# Side-chain chemistry at the interface of a minibinder and an FHA domain protein

The target was an FHA domain-containing protein from Streptomycetaceae, possibly a single domain of the full protein. Its site consisted mainly of strands and neighbouring loops, which a 90-residue minibinder approached with helices 3 and 4.

Target sequence: MLELTMASLSGAPDTGATAGMQLTDAADDPGTVLRIGRDQGLCVLVAPQDWLFVSRAHLEFRCGPGGGWTVTWLRGSRPEPSSETRVESQGEVRPLAYGETWALPPATAGELVVQDRSGPRSIHVGYYLESGTGGTGGTGRPGGPGGTGGAGGAG

Starting binder sequence: SRMERVRELIRELERMAGEFSGEMLRDLREILRELLEGQKSGDPRRRKAARDEAMAEARHMILRYYRRGLSKATAEEMLEKFFIIMLLLA

A model of the two together, with the target as the first chain:
């Protein structure tokens, strides 16, 4: 099961100024697609309509044939985006490139952050992927978001 | 002050969890206890790791209770309050 949340942060992080929180989840069914962006018809997590640094369809989570998940920063009509996207997981921060597809590690948690290049606004897409095999589903704890994967959490 | 705001958010979270079930309140309190203990560390990396772990645990716990009948509106409100706590403790 993939669990997603989206926090919309309307100001600098130290202000605590949020503009909303949304949640969704999905079973690990191959072909399942979850989109994040401004388009209410395409997306299950919907960014504020006037936040133009977020594309109409910005991020797409997809369940593949083996029940694993990928996330893609979808290319839109613009050659250069007005945002940056980064992954924060397991104590590491890495950029997600425009158009890049990234395979989520099994039994993992973290955040994708879509940052306005021109100001303080951002969306924080939290993800939690619990094992779908049942062998680890009892207490379903992914590798800690601040650590070196599943071994002992934060580093 | 920031810490007054954090304490207020914690009280609100505990009220919301307790209104749903004693089990949810106990789960919430364990996450908060570990978070606040971790914030006592002098090492900023360990403080951040505790915040990240608490946010991941809270996300999973709240969505579990959402699947067990917690309303979507309440779940989203609790998630937002937790997220704000993480920002204020940072």
């Amino acid at each position: 099961m993939l669990e997603l949340t989206m926090a919309s942060l309307s100001g600098a992080p130290d202000t605590g100024a949020t503009a909303g929180m949304q949640l969704t989840d999905a079973a690990d069914d191959p072909g399942t697609v979850l989109r994040i962006g401004r388009d209410q018809g395409l997306c299950v997590l919907v960014a504020p309509q006037d936040w133009l640094f977020v594309s109409r369809a910005h991020l797409e989570f997809r369940c593949g044939p083996g029940g694993g998940w990928t996330v893609t920063w979808l290319r839109g009509s613009r050659p250069e985006p007005s945002s940056e996207t980064r992954v924060e997981s397991q104590g590491e921060v890495r950029p997600l490139a425009y158009g890049e597809t990234w395979a989520l590690p099994p039994a993992t948690a973290g955040e994708l952050v879509v940052q306005d290049r021109s100001g303080p606004r951002s969306i924080h897409v939290g993800y939690y992927l619990e094992s779908g095999t049942g062998g680890t589903g009892g207490t379903g704890r992914p590798g800690g978001p601040g650590g070196t994967g599943g071994a002992g959490g934060a580093g | 002050s920031r810490m007054e705001r954090v304490r207020e958010l914690i009280r609100e979270l505990e009220r919301m969890a307790g209104e749903f079930s004693g089990e949810m309140l106990r789960d919430l309190r364990e996450i908060l206890r570990e978070l606040l203990e971790g914030q006592k560390s002098g090492d900023p990396r360990r403080r951040k790791a505790a915040r990240d772990e608490a946010m991941a645990e809270a996300r999973h716990m709240i969505l579990r209770y959402y699947r067990r009948g917690l309303s979507k509106a309440t779940a989203e409100e609790m998630l937002e309050k937790f997220f704000i706590i993480m920002l204020l403790l940072a």

The site combined nonpolar target residues, including Ala7, Met21 and Leu23, with the acidic Glu3, Asp25 and Glu111. All structures and binding effects here are a model's estimates, presumably reasonable but never measured. Each design mutated the incumbent, the best binder up to that point, and was compared with it.

## Helices 3 and 4 along the target's strands

The combined R67G, L79V and L87K substitutions were predicted to be about neutral for affinity, and the starting binder remained the incumbent. Gly67 gave up arginine's salt bridges to target Glu3 and Asp25, Val79 lost target Leu23, and Lys87 kept target Pro13 but not Gly16. The binder moved, and its Lys48 and Asp52 reached target Gly91, perhaps offsetting these losses.

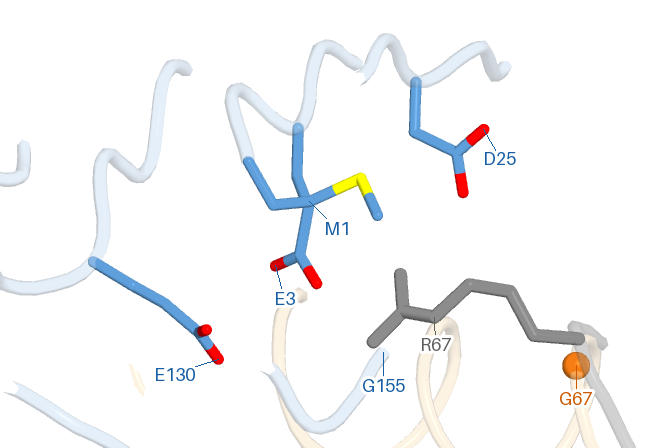
R67G near target Met1, Glu3 and Asp25, with the old side chain gray, the new one orange and target residues blue. These views use one predicted model apiece and draw its polar contacts as dashes; the description keeps to bonds found in a majority of the models.

The E76D variant's predicted binding paralleled the incumbent's, and the mutation was not kept. On helix 4, Glu76 had lain against target Met21, Gln22 and Leu23 and hydrogen-bonded to the Leu23 backbone. The shorter aspartate only grazed this strand, but the repositioned binder gained contacts at target Gln90 and Gly91, which may have compensated.

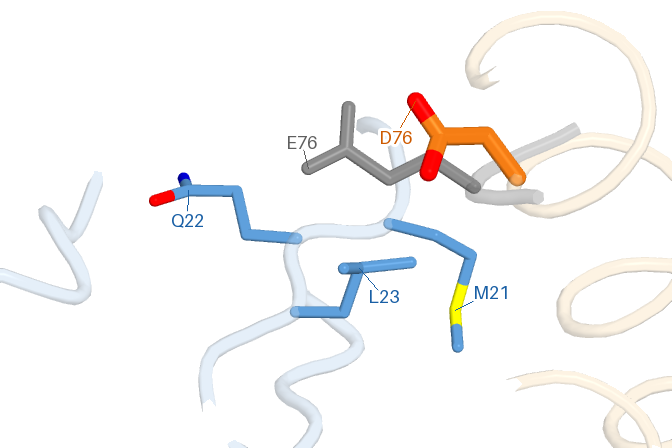
E76D beside target Met21, Gln22 and Leu23.

Against the incumbent, the F83L variant lost heavily on predicted affinity. Phe83 of helix 4 had rested among target Ala7, Thr18, Met21 and His124, whereas leucine reached only Leu9 and Met21. Leucine is also hydrophobic, so the result suggested that the ring's breadth and shape mattered.

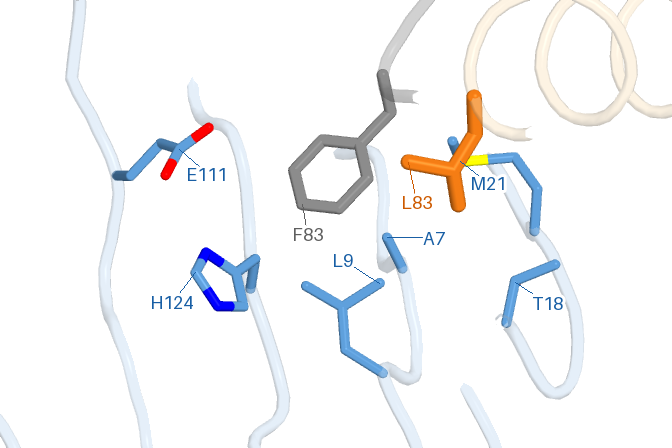
F83L among target Ala7, Leu9, Thr18, Met21 and His124.

## Helix 3 and the surface around target Glu3 and Thr5

With R59N, the modelled complex seemed far more loosely bound. Arg59 had hydrogen-bonded to target Thr5, touched Gly126 and formed a salt bridge with Glu111. Asparagine, short and neutral, scarcely reached the surface, and the binder shifted. The position appeared to need length, positive charge or both.

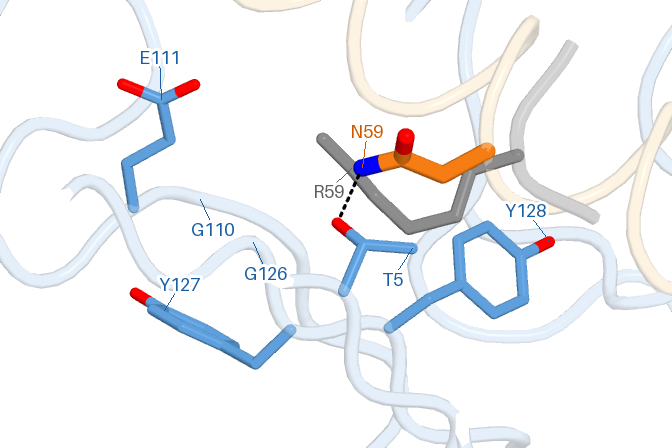
R59N with target Thr5, Glu111 and Gly126.

Predicted binding after R67W deteriorated. Tryptophan hydrogen-bonded to target Asp25 and lay against it, but lost Met1 and could not form arginine's salt bridges to Glu3 and Asp25. Since the earlier glycine-containing design had tied without those bridges, the ring's bulk or the accompanying change in binder placement may also have contributed.

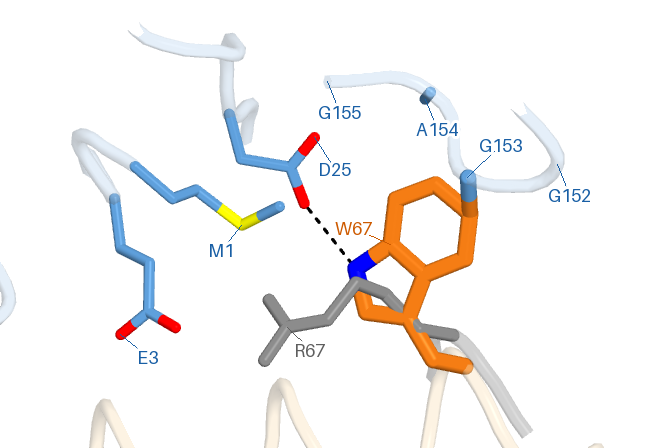
R67W with target Met1, Glu3 and Asp25.

Per the model, binding after R59Y moved sharply downward relative to the incumbent. Tyrosine touched target Thr5, Tyr128 and Pro145 but made neither the Thr5 hydrogen bond nor the Glu111 salt bridge. As the binder moved, its His60 lost a hydrogen bond to target Glu3, and its Arg67 lost the bridge to Asp25. A large side chain apparently could not replace arginine's polar bonds.

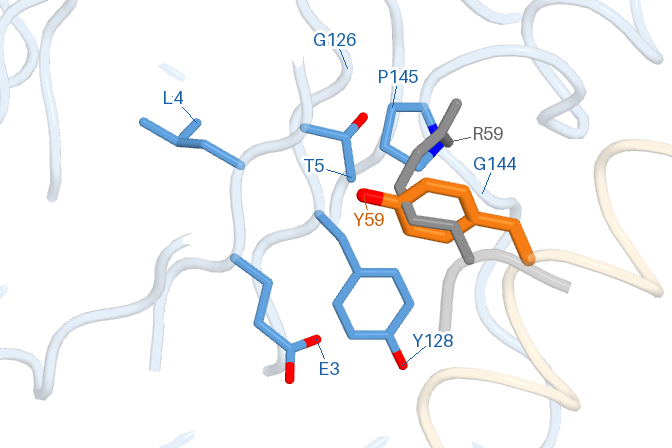
R59Y with target Thr5, Gly126, Tyr128 and Pro145.

The A56F substitution greatly reduced predicted affinity. Ala56 had only brushed target Ala109 and Tyr128, while phenylalanine pressed against both and reached Arg141 and Pro145. The binder was displaced, losing its polar links from Arg59 to target Thr5, His60 to Glu3 and Arg67 to Asp25. The ring probably wedged helix 3 out of position.

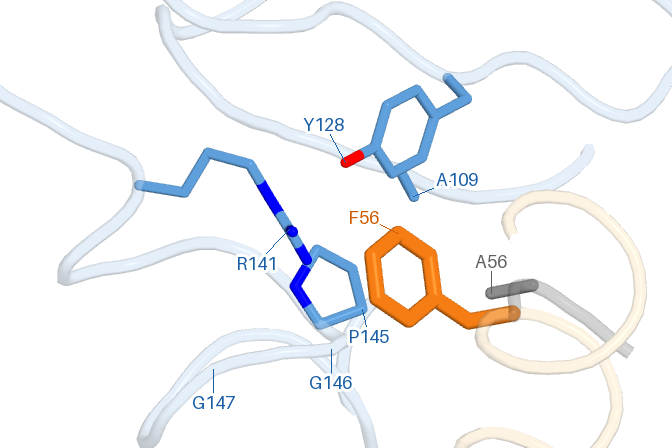
A56F with target Ala109, Tyr128, Arg141 and Pro145.

The H60R variant's computed binding fell far short of the incumbent's. Arginine preserved the contact with target Tyr128 but not histidine's hydrogen bond to Glu3. Binder Arg59 also lost its packing against target Thr5, Arg67 its bridge to Asp25, and Phe83 its contact with Met21. In this background, the cost may have reflected that wider loosening.

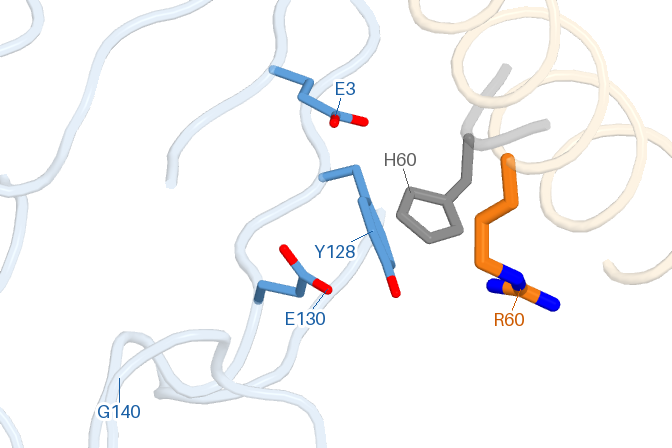
H60R with target Glu3, Tyr128 and Glu130.

Against the incumbent, the variant combining E53M, R59W and R67Y lost by a wide margin on predicted affinity. Position 53 made no lasting target contact with either residue. Trp59 lay along target Gly126, Tyr127 and Tyr128, while Tyr67 hydrogen-bonded to Asp25, and the binder settled differently. Both arginines' salt bridges were gone, consistent with the single replacements, though the cost could not be apportioned.

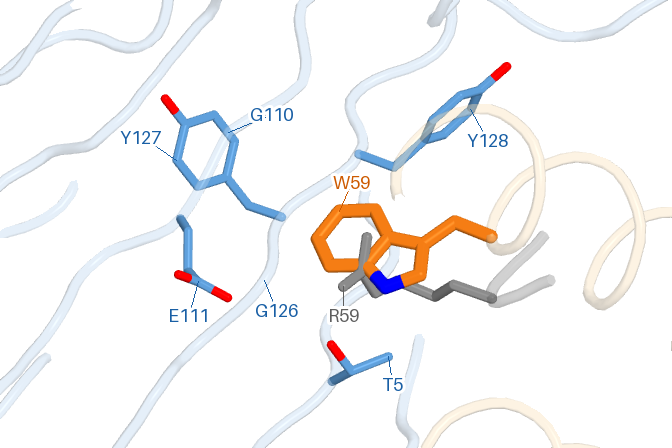
R59W with target Thr5, Glu111, Gly126, Tyr127 and Tyr128.

## The surface around target Met21 and Leu23

With E76D, L79F and F83W together, the predicted complex seemed much more loosely bound. Asp76 retained the hydrogen bond to the target Leu23 backbone, and Phe79 kept leucine's partners, but Trp83 exchanged target Ala7 and His124 for Leu9 and Gly16. The binder shifted, and its Tyr66 and Lys72 left target Leu23. Two enlarged side chains on adjacent helical turns may have crowded the interface.

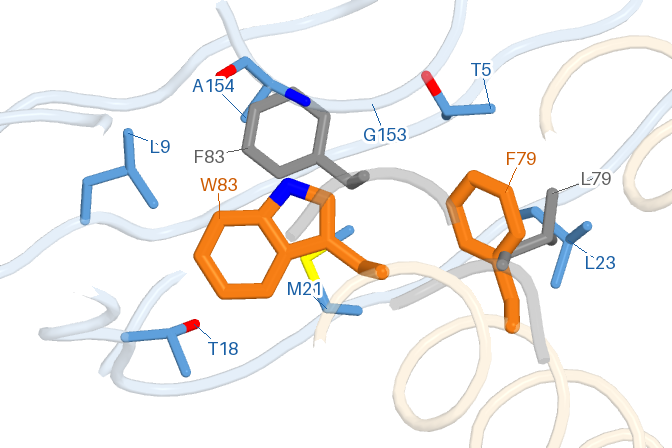
F83W and L79F with target Thr5, Leu9, Thr18, Met21 and Leu23.

Computed binding after L63F improved, making this design the incumbent. On helix 3, Leu63 had touched target Glu3 and Leu23. Phenylalanine kept both and extended to Leu4, Thr5, Thr24 and Asp25. Binder Arg59 gained packing against target Glu111, although Arg67 lost Met1. The flat ring probably covered surface across these strands that leucine had left unfilled.

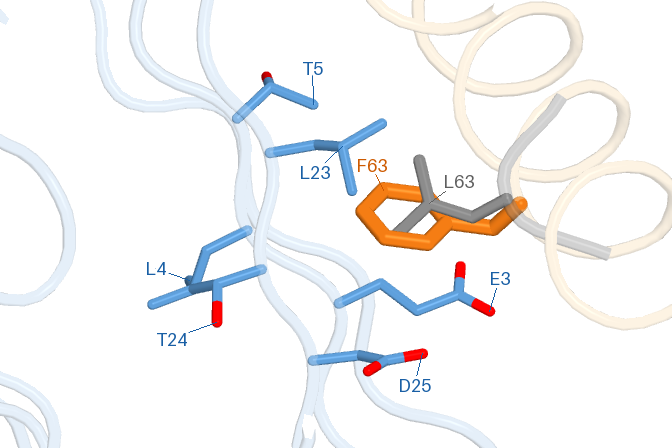
L63F with target Glu3, Leu4, Thr5, Leu23, Thr24 and Asp25.

Per the model, binding after E80F moved downward relative to the new incumbent, which carried L63F. Glu80 of helix 4 had hydrogen-bonded to target Thr18 and lain against Gly20 and Met21. Phenylalanine merely skimmed Ala19 and Met21, and binder Phe83 also lost target Thr18. This loop edge seemed better suited to a flexible hydrogen-bond acceptor than to a ring.

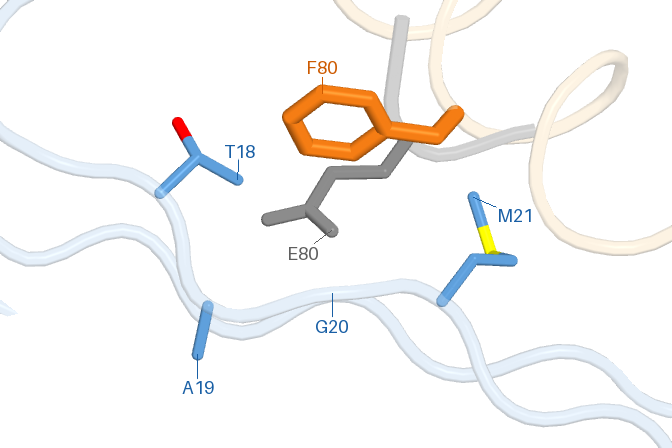
E80F with target Thr18, Ala19, Gly20 and Met21.

## Binder position 83 and its neighbours

The F83Y substitution reduced predicted affinity. Tyrosine kept target Ala7, Met21 and His124, added Leu9, and hydrogen-bonded to Glu111 and His124. However, both it and binder Ile84 lost target Thr18. The new hydrogen bonds may not have repaid that loss and the cost of removing a hydroxyl from water.

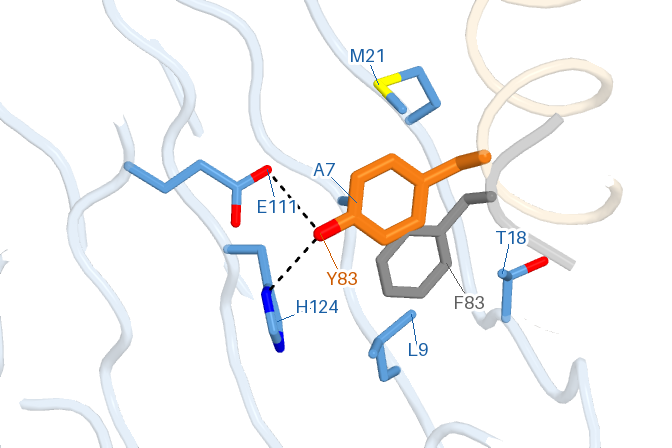
F83Y with target Ala7, Leu9, Thr18, Met21, Glu111 and His124.

The variant carrying R67K, L79I and F83T underperformed the incumbent in predicted binding. The incumbent's Arg67 bridged target Glu3, Asp25 and Glu130, whereas lysine held only Asp25. Ile79 lost target Leu23, and the small Thr83 hardly reached Ala7 and Leu9. New salt bridges to target Glu88 and Glu92 apparently did not compensate, though no single mutation could be blamed.

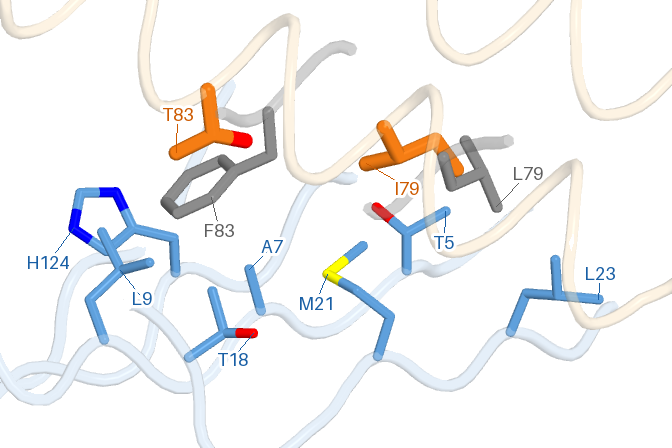
F83T and L79I with target Thr5, Ala7, Leu9, Met21 and Leu23.

Against the incumbent, the F83R variant lost on modelled affinity. Arginine formed a salt bridge with target Glu111 and touched Ala7 and Leu9, but abandoned Thr18, Met21 and His124. As with tyrosine, a polar bond to Glu111 seemed a poor exchange for phenylalanine's fit.

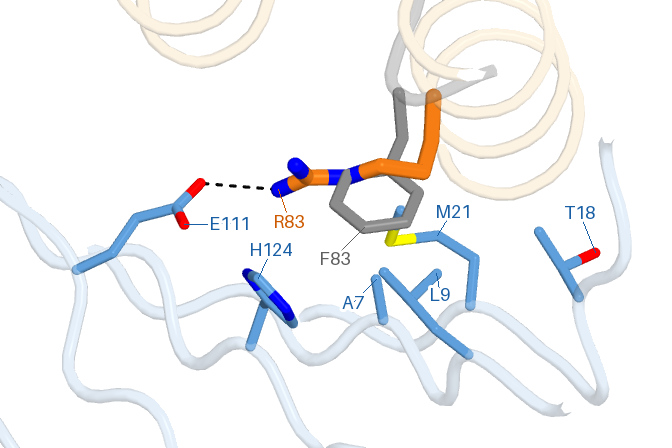
F83R with target Ala7, Leu9, Thr18, Met21, Glu111 and His124.

With F63D, L79M and F83Y, the computed complex seemed more loosely bound. Asp63 surrendered most of the ring's coverage and placed a negative charge beside target Glu3 and Asp25, where repulsion was likely. Met79 lost target Leu23, Tyr83 again lacked Thr18, and binder Arg59 lost its bridge to Glu111. Since F83Y alone had been unfavorable, the other mutations' share was uncertain.

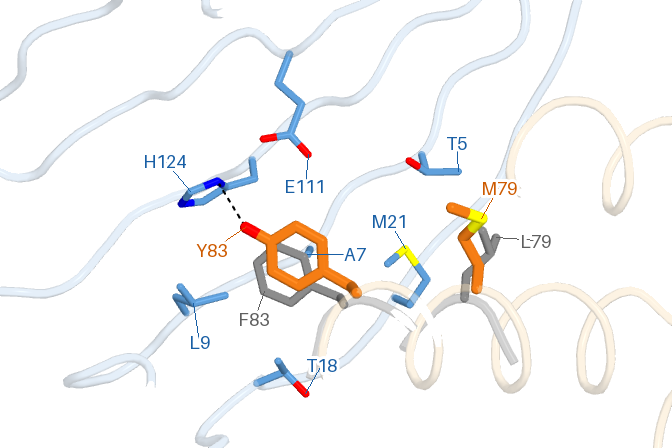
F83Y and L79M with target Thr5, Ala7, Thr18, Met21 and His124.

## Helix 1 and the contacts with target Leu23 and Tyr128

Predicted binding after F20Y, H60R and K72R improved, and this design became the incumbent. Position 20, on helix 1, made no persistent target contact before or after. Arg60 kept target Tyr128 but lost Glu130 and the hydrogen bond to Glu3. On helix 4, Arg72 replaced lysine's packing against target Leu23 with a hydrogen bond to its backbone.

That bond may have helped, but no design isolated it. H60R alone had been strongly unfavorable in the starting binder, so its effect was either outweighed here or dependent on background. The contacts did not settle which.

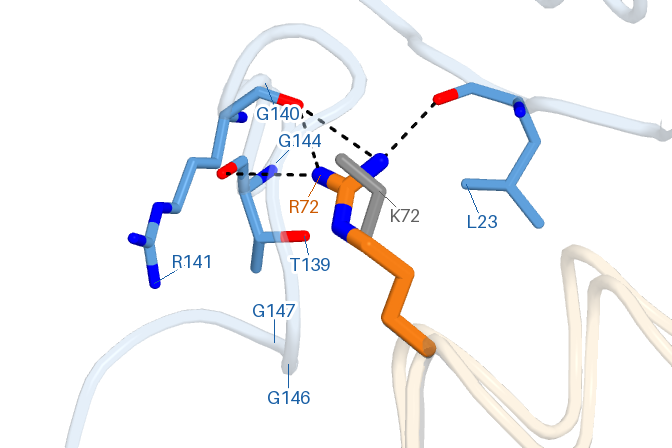
K72R near target Leu23, with the old binder superimposed on the new pose.

## The complete complex

The best design overall carried F20Y, H60R, L63F and K72R. It was predicted to bind far better than the starting binder, and its interface was modelled with confidence.

Final binder sequence: SRMERVRELIRELERMAGEYSGEMLRDLREILRELLEGQKSGDPRRRKAARDEAMAEARRMIFRYYRRGLSRATAEEMLEKFFIIMLLLA

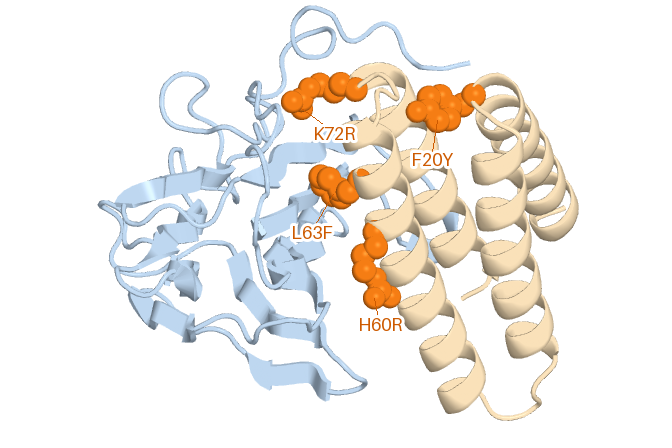
The whole final complex, with the target pale blue, the binder pale orange and side chains that differ from the start as orange spheres.

## What the target wants from a binder

The predictions favored phenylalanine at two binder positions: 63, spanning the target strands that carry Glu3 and Leu23, and 83, among target Ala7, Thr18, Met21 and His124. They also favored Arg59, bonded to target Thr5 and Glu111, and Glu80, hydrogen-bonded to target Thr18. Arg67 suited the acidic patch of target Glu3, Asp25 and Glu130, although one combination tolerated its removal.

Along target Leu23, the best design used Leu79 for packing and Glu76 and Arg72 for backbone hydrogen bonds, though aspartate at 76 was about neutral. Arg72, Arg60 and Tyr20 were supported only as a set, in the presence of Phe63.

The predictions argued against bulk at binder position 56, neutral replacements at 59, tryptophan at 67, a ring at 80, and smaller or more polar residues at 83. Negative charge at 63 and joint enlargement of 79 and 83 also looked unpromising, though each was tested only alongside other mutations. Added contacts tended to be favored when the existing packing and polar bonds stayed largely in place.